# A nanobody against a bacterial tyrosine kinase

The binder, a nanobody, covered a patch on a bacterial protein-tyrosine kinase where helices flanked an exposed strand, with hydrophobic side chains in the middle and charged ones around the rim.

Target sequence: MKNTSQDFKGIIKNAKLEGWVSPVYDESRPVRINLEEAAGNRCVGITGLVQEVEHYKILRNHIMLVSEKRNMNTIMITSALPGEGKTVTAINLAFTFAKEFNHTVLLVDCDFYQQKIHKLLGYESEVGLGDAFKGDRSLKDIIVWPGVEKLTIISGGRTIPNSAELLGSPHMQELVSGMKARYPERFVLFDLPPVLTSADAIAFAPWVDAVLMVVQAGKTPFQDIKRALEVIPQEKFIGFVLNQHTVKRKPYYGI

Starting nanobody: ELQLVESGGGLVQAGGSLTVSCAASGFTISAYVMGWSRQAPGKERELVAMIALLGSTVYADTVEGRFTISRDNAKNTLYLQMNSLKPEDTAMYYCVALNGPRLGGSGSKEDYWGQGTQVTVSG

The two are predicted to dock like this:
Amino acid sequence: MKNTSQDFKGIIKNAKLEGWVSPVYDESRPVRINLEEAAGNRCVGITGLVQEVEHYKILRNHIMLVSEKRNMNTIMITSALPGEGKTVTAINLAFTFAKEFNHTVLLVDCDFYQQKIHKLLGYESEVGLGDAFKGDRSLKDIIVWPGVEKLTIISGGRTIPNSAELLGSPHMQELVSGMKARYPERFVLFDLPPVLTSADAIAFAPWVDAVLMVVQAGKTPFQDIKRALEVIPQEKFIGFVLNQHTVKRKPYYGI
Amino acid sequence: ELQLVESGGGLVQAGGSLTVSCAASGFTISAYVMGWSRQAPGKERELVAMIALLGSTVYADTVEGRFTISRDNAKNTLYLQMNSLKPEDTAMYYCVALNGPRLGGSGSKEDYWGQGTQVTVSG
């Protein structure tokens, strides 16, 4: 099956789900992104019209260079602490990857408590990765198409108790390995909870090729960044992403 | 065989600039998170800057905007450019490989340190 933007709507065959993800574009539940809500939540990569998007394009290009050298296409996005903008970063990076001609992207919400991706994009979703893991749904049933070429999303569903055990399980490893093996031209971006407040990211890290850490500029204590790095497999850590969105809302910005 | 050798330290007036460097041998610095740490007299070591695989950097609040970490992969050398220096920046500056290489194998999660170079800011 070819997974190009021109062919996406009708050519993808259903594949048997055995621990890997099939992008069933024409069988995926379509959703409509709420553009005003997404923009208000700083999900700016959708339009590509702001200077902030250029920082994501530079990051994307650096990731692609390393990916070609290391054959890596699965990336975990996390932070040291809550409130650092990791989910917005994951969304914007995914949209920026989707604009690249030679690749597709799957964005996966692995924050089973918050499930922020669909909320920040302003659409409702009652099913997510946890439902596929428990066998209630196939992976194709939980993948949605948000109307953006070359982008699919998994986000939604219920809070999952014991999420670290689920994320660290052999079954999860099989799912991630299938995603990596099936679609080498595809990047898979995983949004995970902060490293220092949940065991989830640490449990999941062995199953991905690379880890990015989002850092809130001017706020995240440097020692917390170091502590978070100490528990992540060093060979998988590829970089920091400086998020400055919260700094722009300080009360002294000229008044 | 594994070495981190700092150089470029010295005396500088407050408000001045100085670049320290760290030559690495026995391993490739771009494969690790590299950093600069400092220890002022009577104080604990303080990590002040880090640079990661993709070249992204983070800084401690006390030096952000004044210090720049960089590397030259062809020379296997790490740099710290220090501008607008203050007397409080006086310290021994150490190059460090975080969760770095160890003689006899990988798997240890301990930092690997250089010997340090002294920076003294007067005035």

Both chains are numbered sequentially. Nothing here rests on a binding measurement; every structure and outcome was computed.

At the start, the binder's CDR2 lay along target residues Phe237 to Phe240, its framework covered target Phe222, and its CDR3 reached target Lys226, Leu229 and Gln234. Each mutant was made from, and compared with, the best design so far, called the template.

## 1. Ala31Asp

With Ala31Asp in the binder, predicted affinity rose. The alanine, in CDR1, had made no lasting contact, whereas aspartate formed a salt bridge with target Arg70, the likely source of the gain. Binder Leu54 also settled against target Gly239. This mutant became the template.

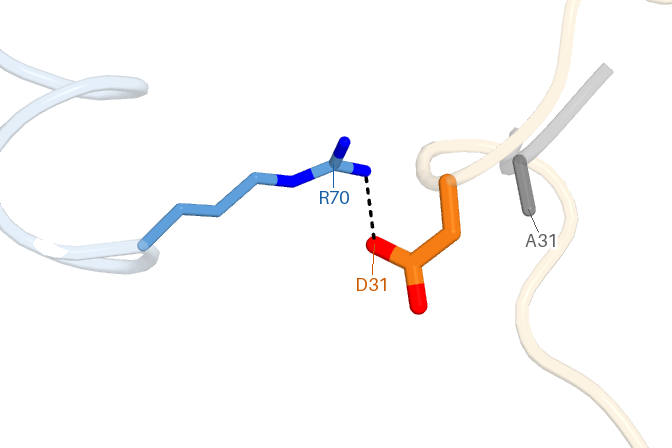
Ala31Asp beside target Arg70, with the old side chain gray, the new one orange and the target blue. These views use one predicted model apiece and draw its polar contacts as dashes; the text counts only contacts that most of the models share.

## 2. Asp31Lys/Ser56Glu/Tyr59Asp

Consider Asp31Lys/Ser56Glu/Tyr59Asp: modelled affinity was greatly lowered. Lys31 put a like charge near target Arg70, losing the salt bridge. In CDR2, Glu56 touched target Leu242 but gave up serine's hydrogen bond to the target's Phe240 backbone. Asp59 paired with target Lys248, yet the binder shifted and lost packing against target Val66 and Phe240. No single edit could be blamed, and none was kept.

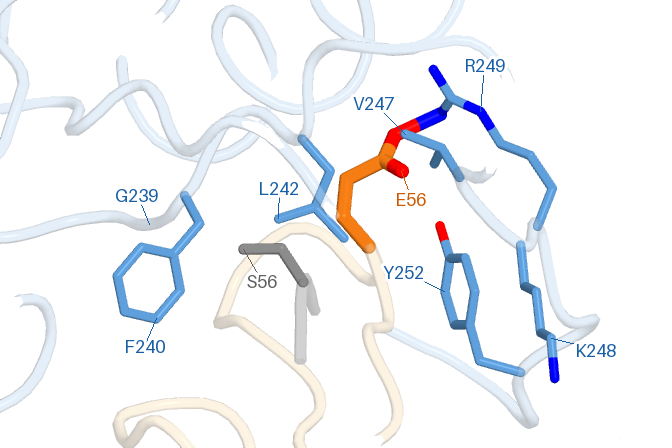
Ser56Glu with nearby target residues, including Phe240, Leu242 and Lys248.

## 3. Asp31Trp

Predicted affinity for the Asp31Trp mutant went down sharply. The template's aspartate had paired with target Arg70; with tryptophan, the binder could not be placed reliably. Presumably a bulky, neutral ring was a poor partner for this charged rim. Aspartate stayed.

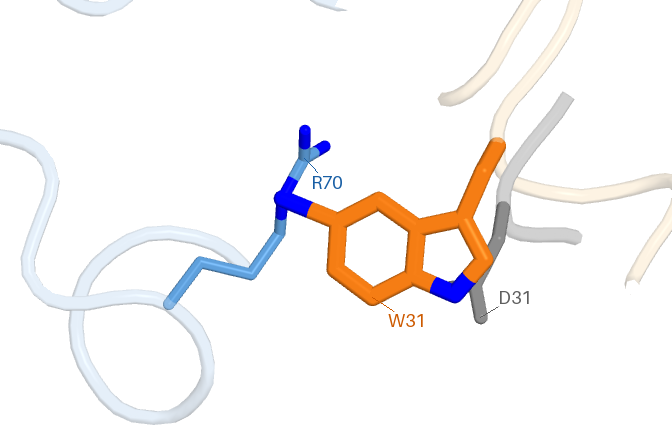
Asp31Trp next to target Arg70.

## 4. Ser30Gly

When the binder carried Ser30Gly, its computed affinity held about steady. This CDR1 serine had only grazed target Arg70, and glycine made no persistent contact, so there was apparently little to lose. Binder Asp111 regained a salt bridge with target Lys226, without evident benefit. The template was unchanged.

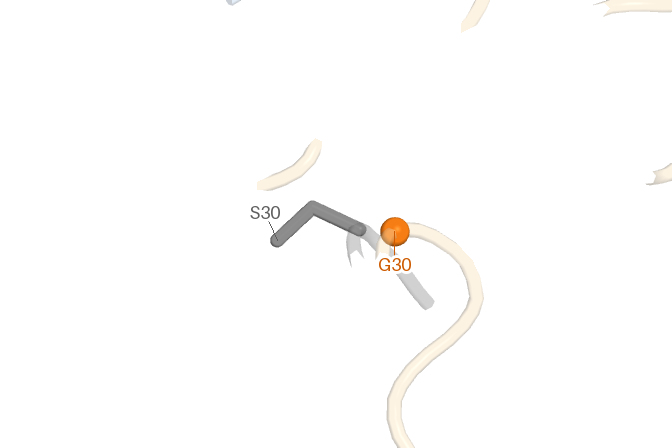
Ser30Gly, with no target residue near enough to draw.

## 5. Leu53Asp/Val58Leu/Leu98Gln

Take Leu53Asp/Val58Leu/Leu98Gln: expected affinity was far below the template's, and no dependable complex emerged. In CDR2, Leu53 had rested against target Arg70 and Ile238, and Val58 against target Phe222, Ile225 and Phe240; Leu98 in CDR3 had merely brushed target Gln234. A charge beside target Ile238 or a poor fit at binder position 58 could have been costly, but the effects were not separable. All three edits were dropped.

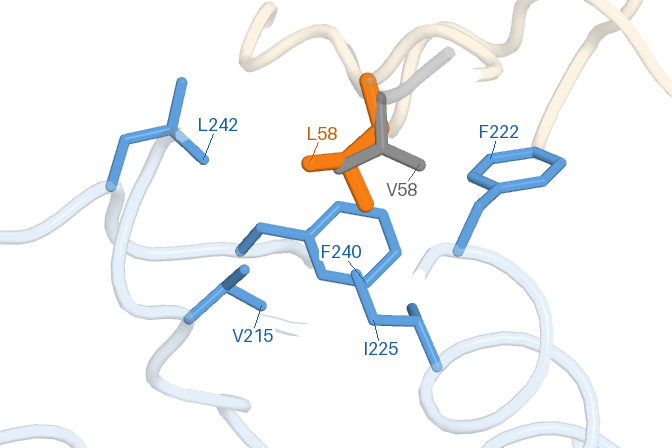
Val58Leu among target Val215, Phe222, Ile225, Phe240 and Leu242.

## 6. Val58Tyr

Predicted affinity for the Val58Tyr mutant fell steeply. Valine had nestled among target Phe222, Ile225 and Phe240, while tyrosine left the binding geometry uncertain. Its long, polar-tipped ring was probably too much for that hydrophobic hollow, and the template kept valine.

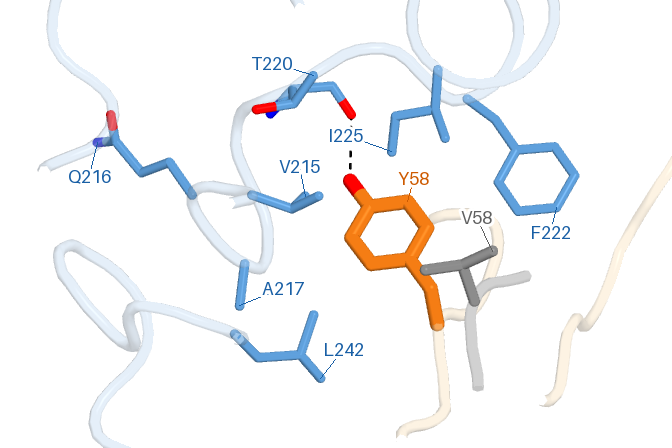
Val58Tyr with target residues including Thr220, Phe222 and Ile225.

## 7. Tyr59Val

Once the binder carried Tyr59Val, modelled affinity rose. Both side chains only skimmed target Phe222, so the local contacts did not explain the gain. Over in CDR1, Asp31 acquired a salt bridge with target Lys69, which suggested an indirect effect. Val59 joined Asp31 in the template.

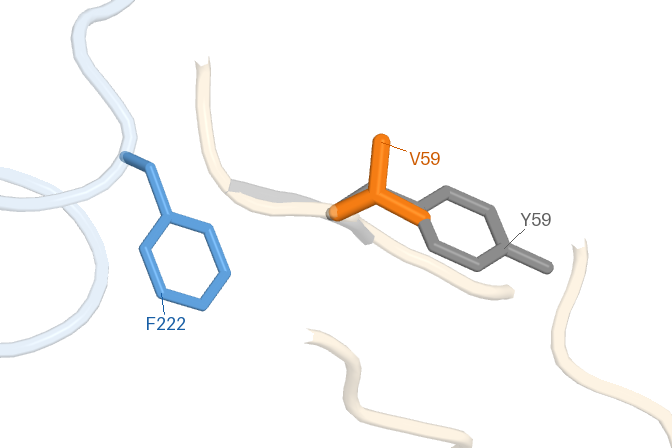
Tyr59Val near target Phe222.

## 8. Val58Ile

Consider Val58Ile: relative to the template, computed affinity was much lower. Isoleucine kept valine's contacts with target Phe222, Ile225 and Phe240 and added target Val215, while framework Leu47 of the binder lost its contact with target Lys226. The extra carbon may have disturbed the seating of this template, though the contacts hardly accounted for so large a drop. The edit was set aside.

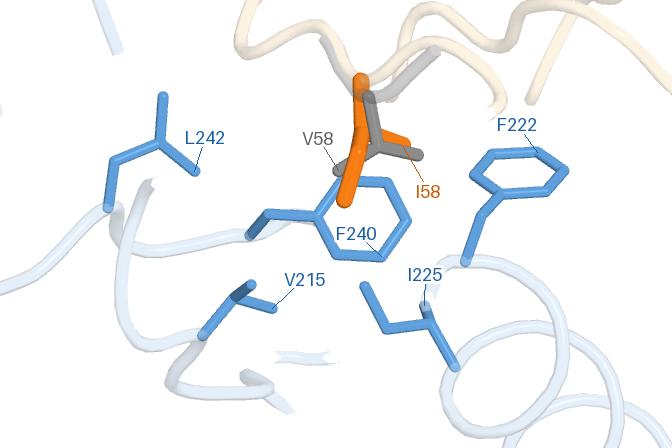
Val58Ile among target Val215, Phe222, Ile225, Phe240 and Leu242.

## 9. Asp31Glu/Val58Trp/Lys109Ser

Predicted affinity for Asp31Glu/Val58Trp/Lys109Ser went far down, with no trustworthy placement of the binder. Glutamate lengthened the acid that had paired with target Lys69, and serine replaced a CDR3 lysine that scarcely met target Glu235. Tryptophan in valine's hydrophobic hollow was the natural suspect, given Val58Tyr, but it was never tested alone. The template stood.

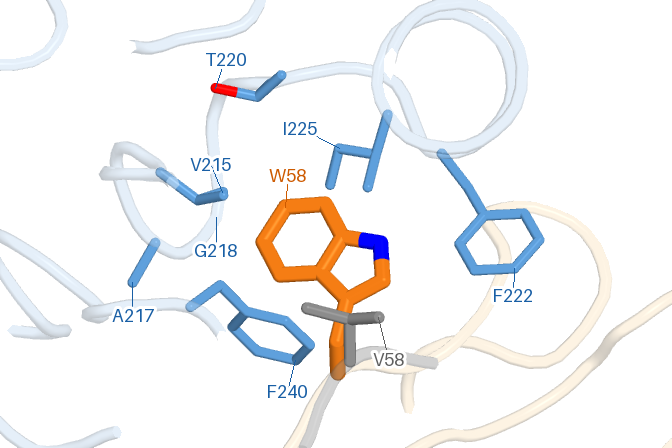
Val58Trp with target residues including Phe222, Ile225 and Phe240.

## 10. Leu54Tyr

With Leu54Tyr in CDR2, expected affinity fell heavily. Leucine had fitted against target His62, Ile63, Val66, Ile238 and Gly239, its backbone hydrogen-bonded to that of Ile238. Tyrosine reached target Leu59 and Leu212 and bonded to the target's Phe240 backbone instead. The binder moved, losing the backbone bonds from its positions 53 and 54 and the salt bridge to target Lys69. The ring seemed to pry the loop out of register, and leucine stayed.

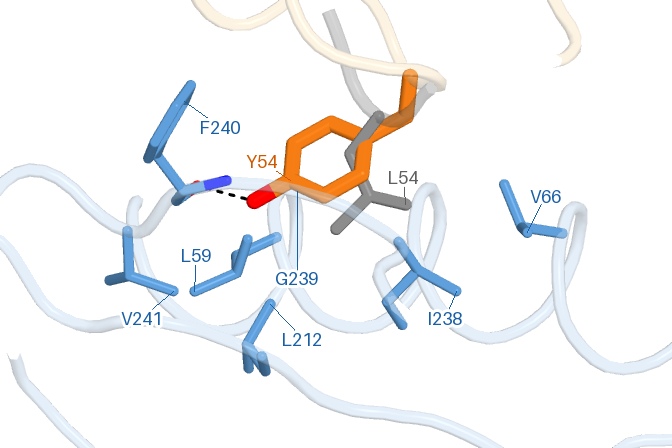
Leu54Tyr with target residues including Leu59, Val66, Leu212 and Ile238.

## 11. Thr57Ala

Take Thr57Ala: modelled affinity was raised over the template's. This CDR2 threonine had lightly touched target Leu242 and Tyr252, and alanine made equally faint contact with target Phe240 and Leu242. Binder Leu53 regained packing against target Arg70, so the smaller residue may have let the loop settle. Ala57 was carried forward.

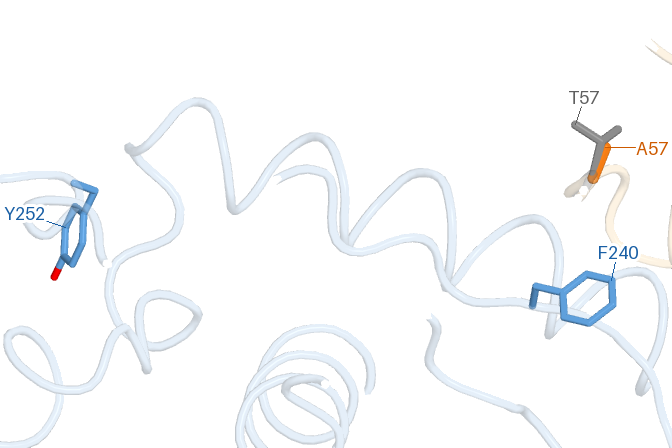
Thr57Ala near target Phe240 and Tyr252.

## 12. Leu54Tyr

Predicted affinity for Leu54Tyr, now on the Ala57 template, again dropped sharply. Tyrosine once more traded target Ile63 and Val66 for Leu59 and Leu212, and the backbone bond with target Ile238 for a bond to Phe240. Binder Asp31 lost its bridge to target Lys69. The repeat pointed to a poor fit for the ring itself, and the edit was rejected.

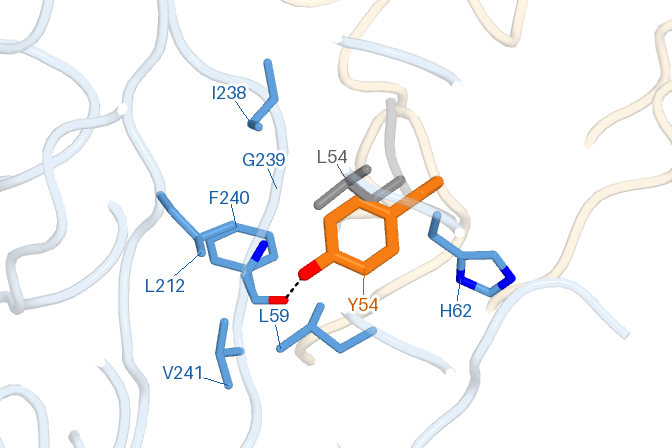
Leu54Tyr with target residues including Leu59, His62, Leu212 and Phe240.

## 13. Leu54Val

When the binder carried Leu54Val, computed affinity stayed about level. Valine preserved the packing against target His62, Ile63, Val66 and Ile238, along with the backbone bond, and exchanged target Gly239 for Leu59. Binder Ser56 switched to a backbone-to-backbone bond with target Phe240, and binder Leu53 slipped off target Arg70. A smaller aliphatic residue evidently sufficed, but the template retained leucine.

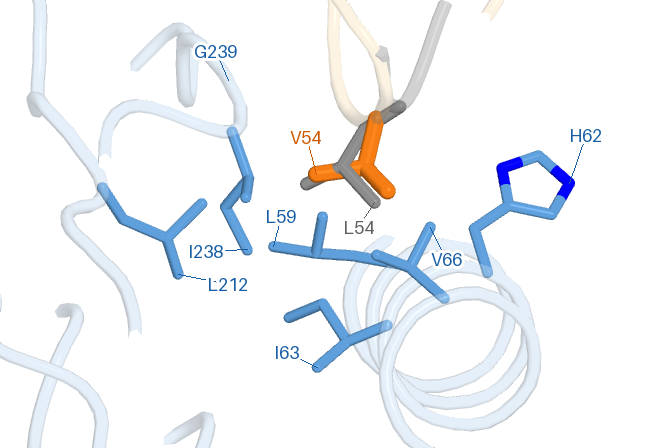
Leu54Val with target residues including His62, Ile63, Val66 and Ile238.

## 14. Ser56Phe

Consider Ser56Phe: expected affinity was severely lowered, and the complex was poorly defined. Serine had lain against target Phe240 and hydrogen-bonded to its backbone. A phenyl ring cannot make that bond and probably lacked room beside the strand. The edit was not kept.

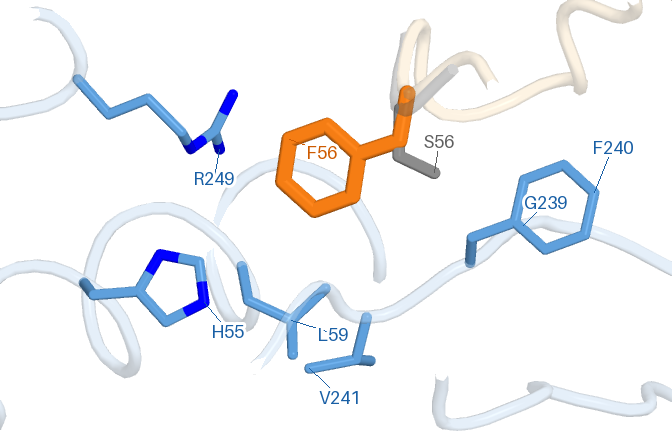
Ser56Phe with target residues including Leu59, Gly239, Phe240 and Val241.

## 15. Leu53Pro/Ser56Asn/Val58Ile

Predicted affinity for Leu53Pro/Ser56Asn/Val58Ile went up. Proline, which has no backbone NH, lost leucine's hydrogen bond with target Ile238 but still lay against it, exchanging target Arg70 for Phe237. Asn56 maintained the bond to the target's Phe240 backbone, and Ile58 added target Leu242 to valine's contacts.

Elsewhere, binder Asp31 and Tyr32 engaged target Gln234, and binder Val33 replaced Met50 against target Leu229. The bridge to target Lys69 disappeared, as did binder Ala52's contact with target Phe237. Since Val58Ile alone had fared badly, its altered neighbours perhaps helped accommodate it, but no single edit could be credited. All three were kept.

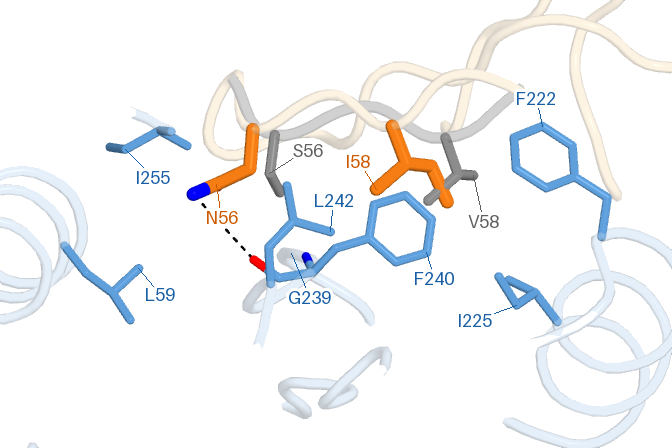
Val58Ile and Ser56Asn with target residues including Phe222, Ile225, Phe240 and Leu242.

## The resulting design and what the target favored

The best design carried Ala31Asp/Leu53Pro/Ser56Asn/Thr57Ala/Val58Ile/Tyr59Val. Its interface was confidently modelled, and its predicted affinity was far above that of the start.

Final sequence: ELQLVESGGGLVQAGGSLTVSCAASGFTISDYVMGWSRQAPGKERELVAMIAPLGNAIVADTVEGRFTISRDNAKNTLYLQMNSLKPEDTAMYYCVALNGPRLGGSGSKEDYWGQGTQVTVSG

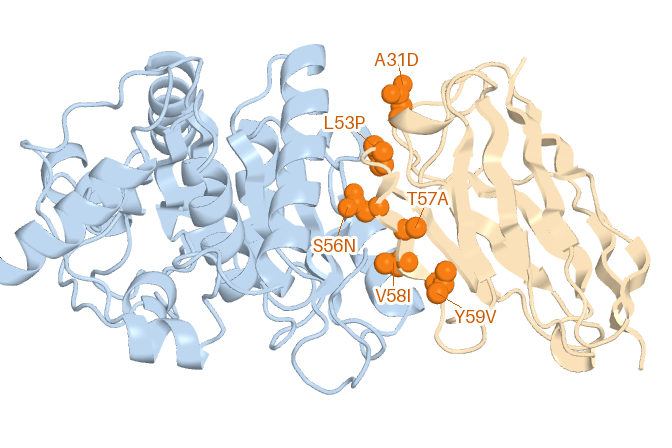
The whole final complex, with the target pale blue, the binder pale orange and side chains that differ from the start as orange spheres.

The predictions favored a compact CDR2 held against the target's Ile238 to Phe240 backbone, supported by hydrophobic packing from binder Val33, Leu47 and Met50 and polar contacts from binder Asn99 and Asp111. They preferred aspartate at binder position 31, facing the basic rim; leucine or valine at 54; and a small hydrogen-bonding residue, serine or asparagine, at 56. Position 58 suited valine, with isoleucine succeeding only alongside Pro53, Asn56 and Ala57. Smaller side chains helped at 57 and 59 despite little direct contact. The changes to avoid were large aromatics at 31, 54, 56 and 58, and probably also a positive charge at 31 or acids at 53 and 56, though those charges were tried only in combination with other edits.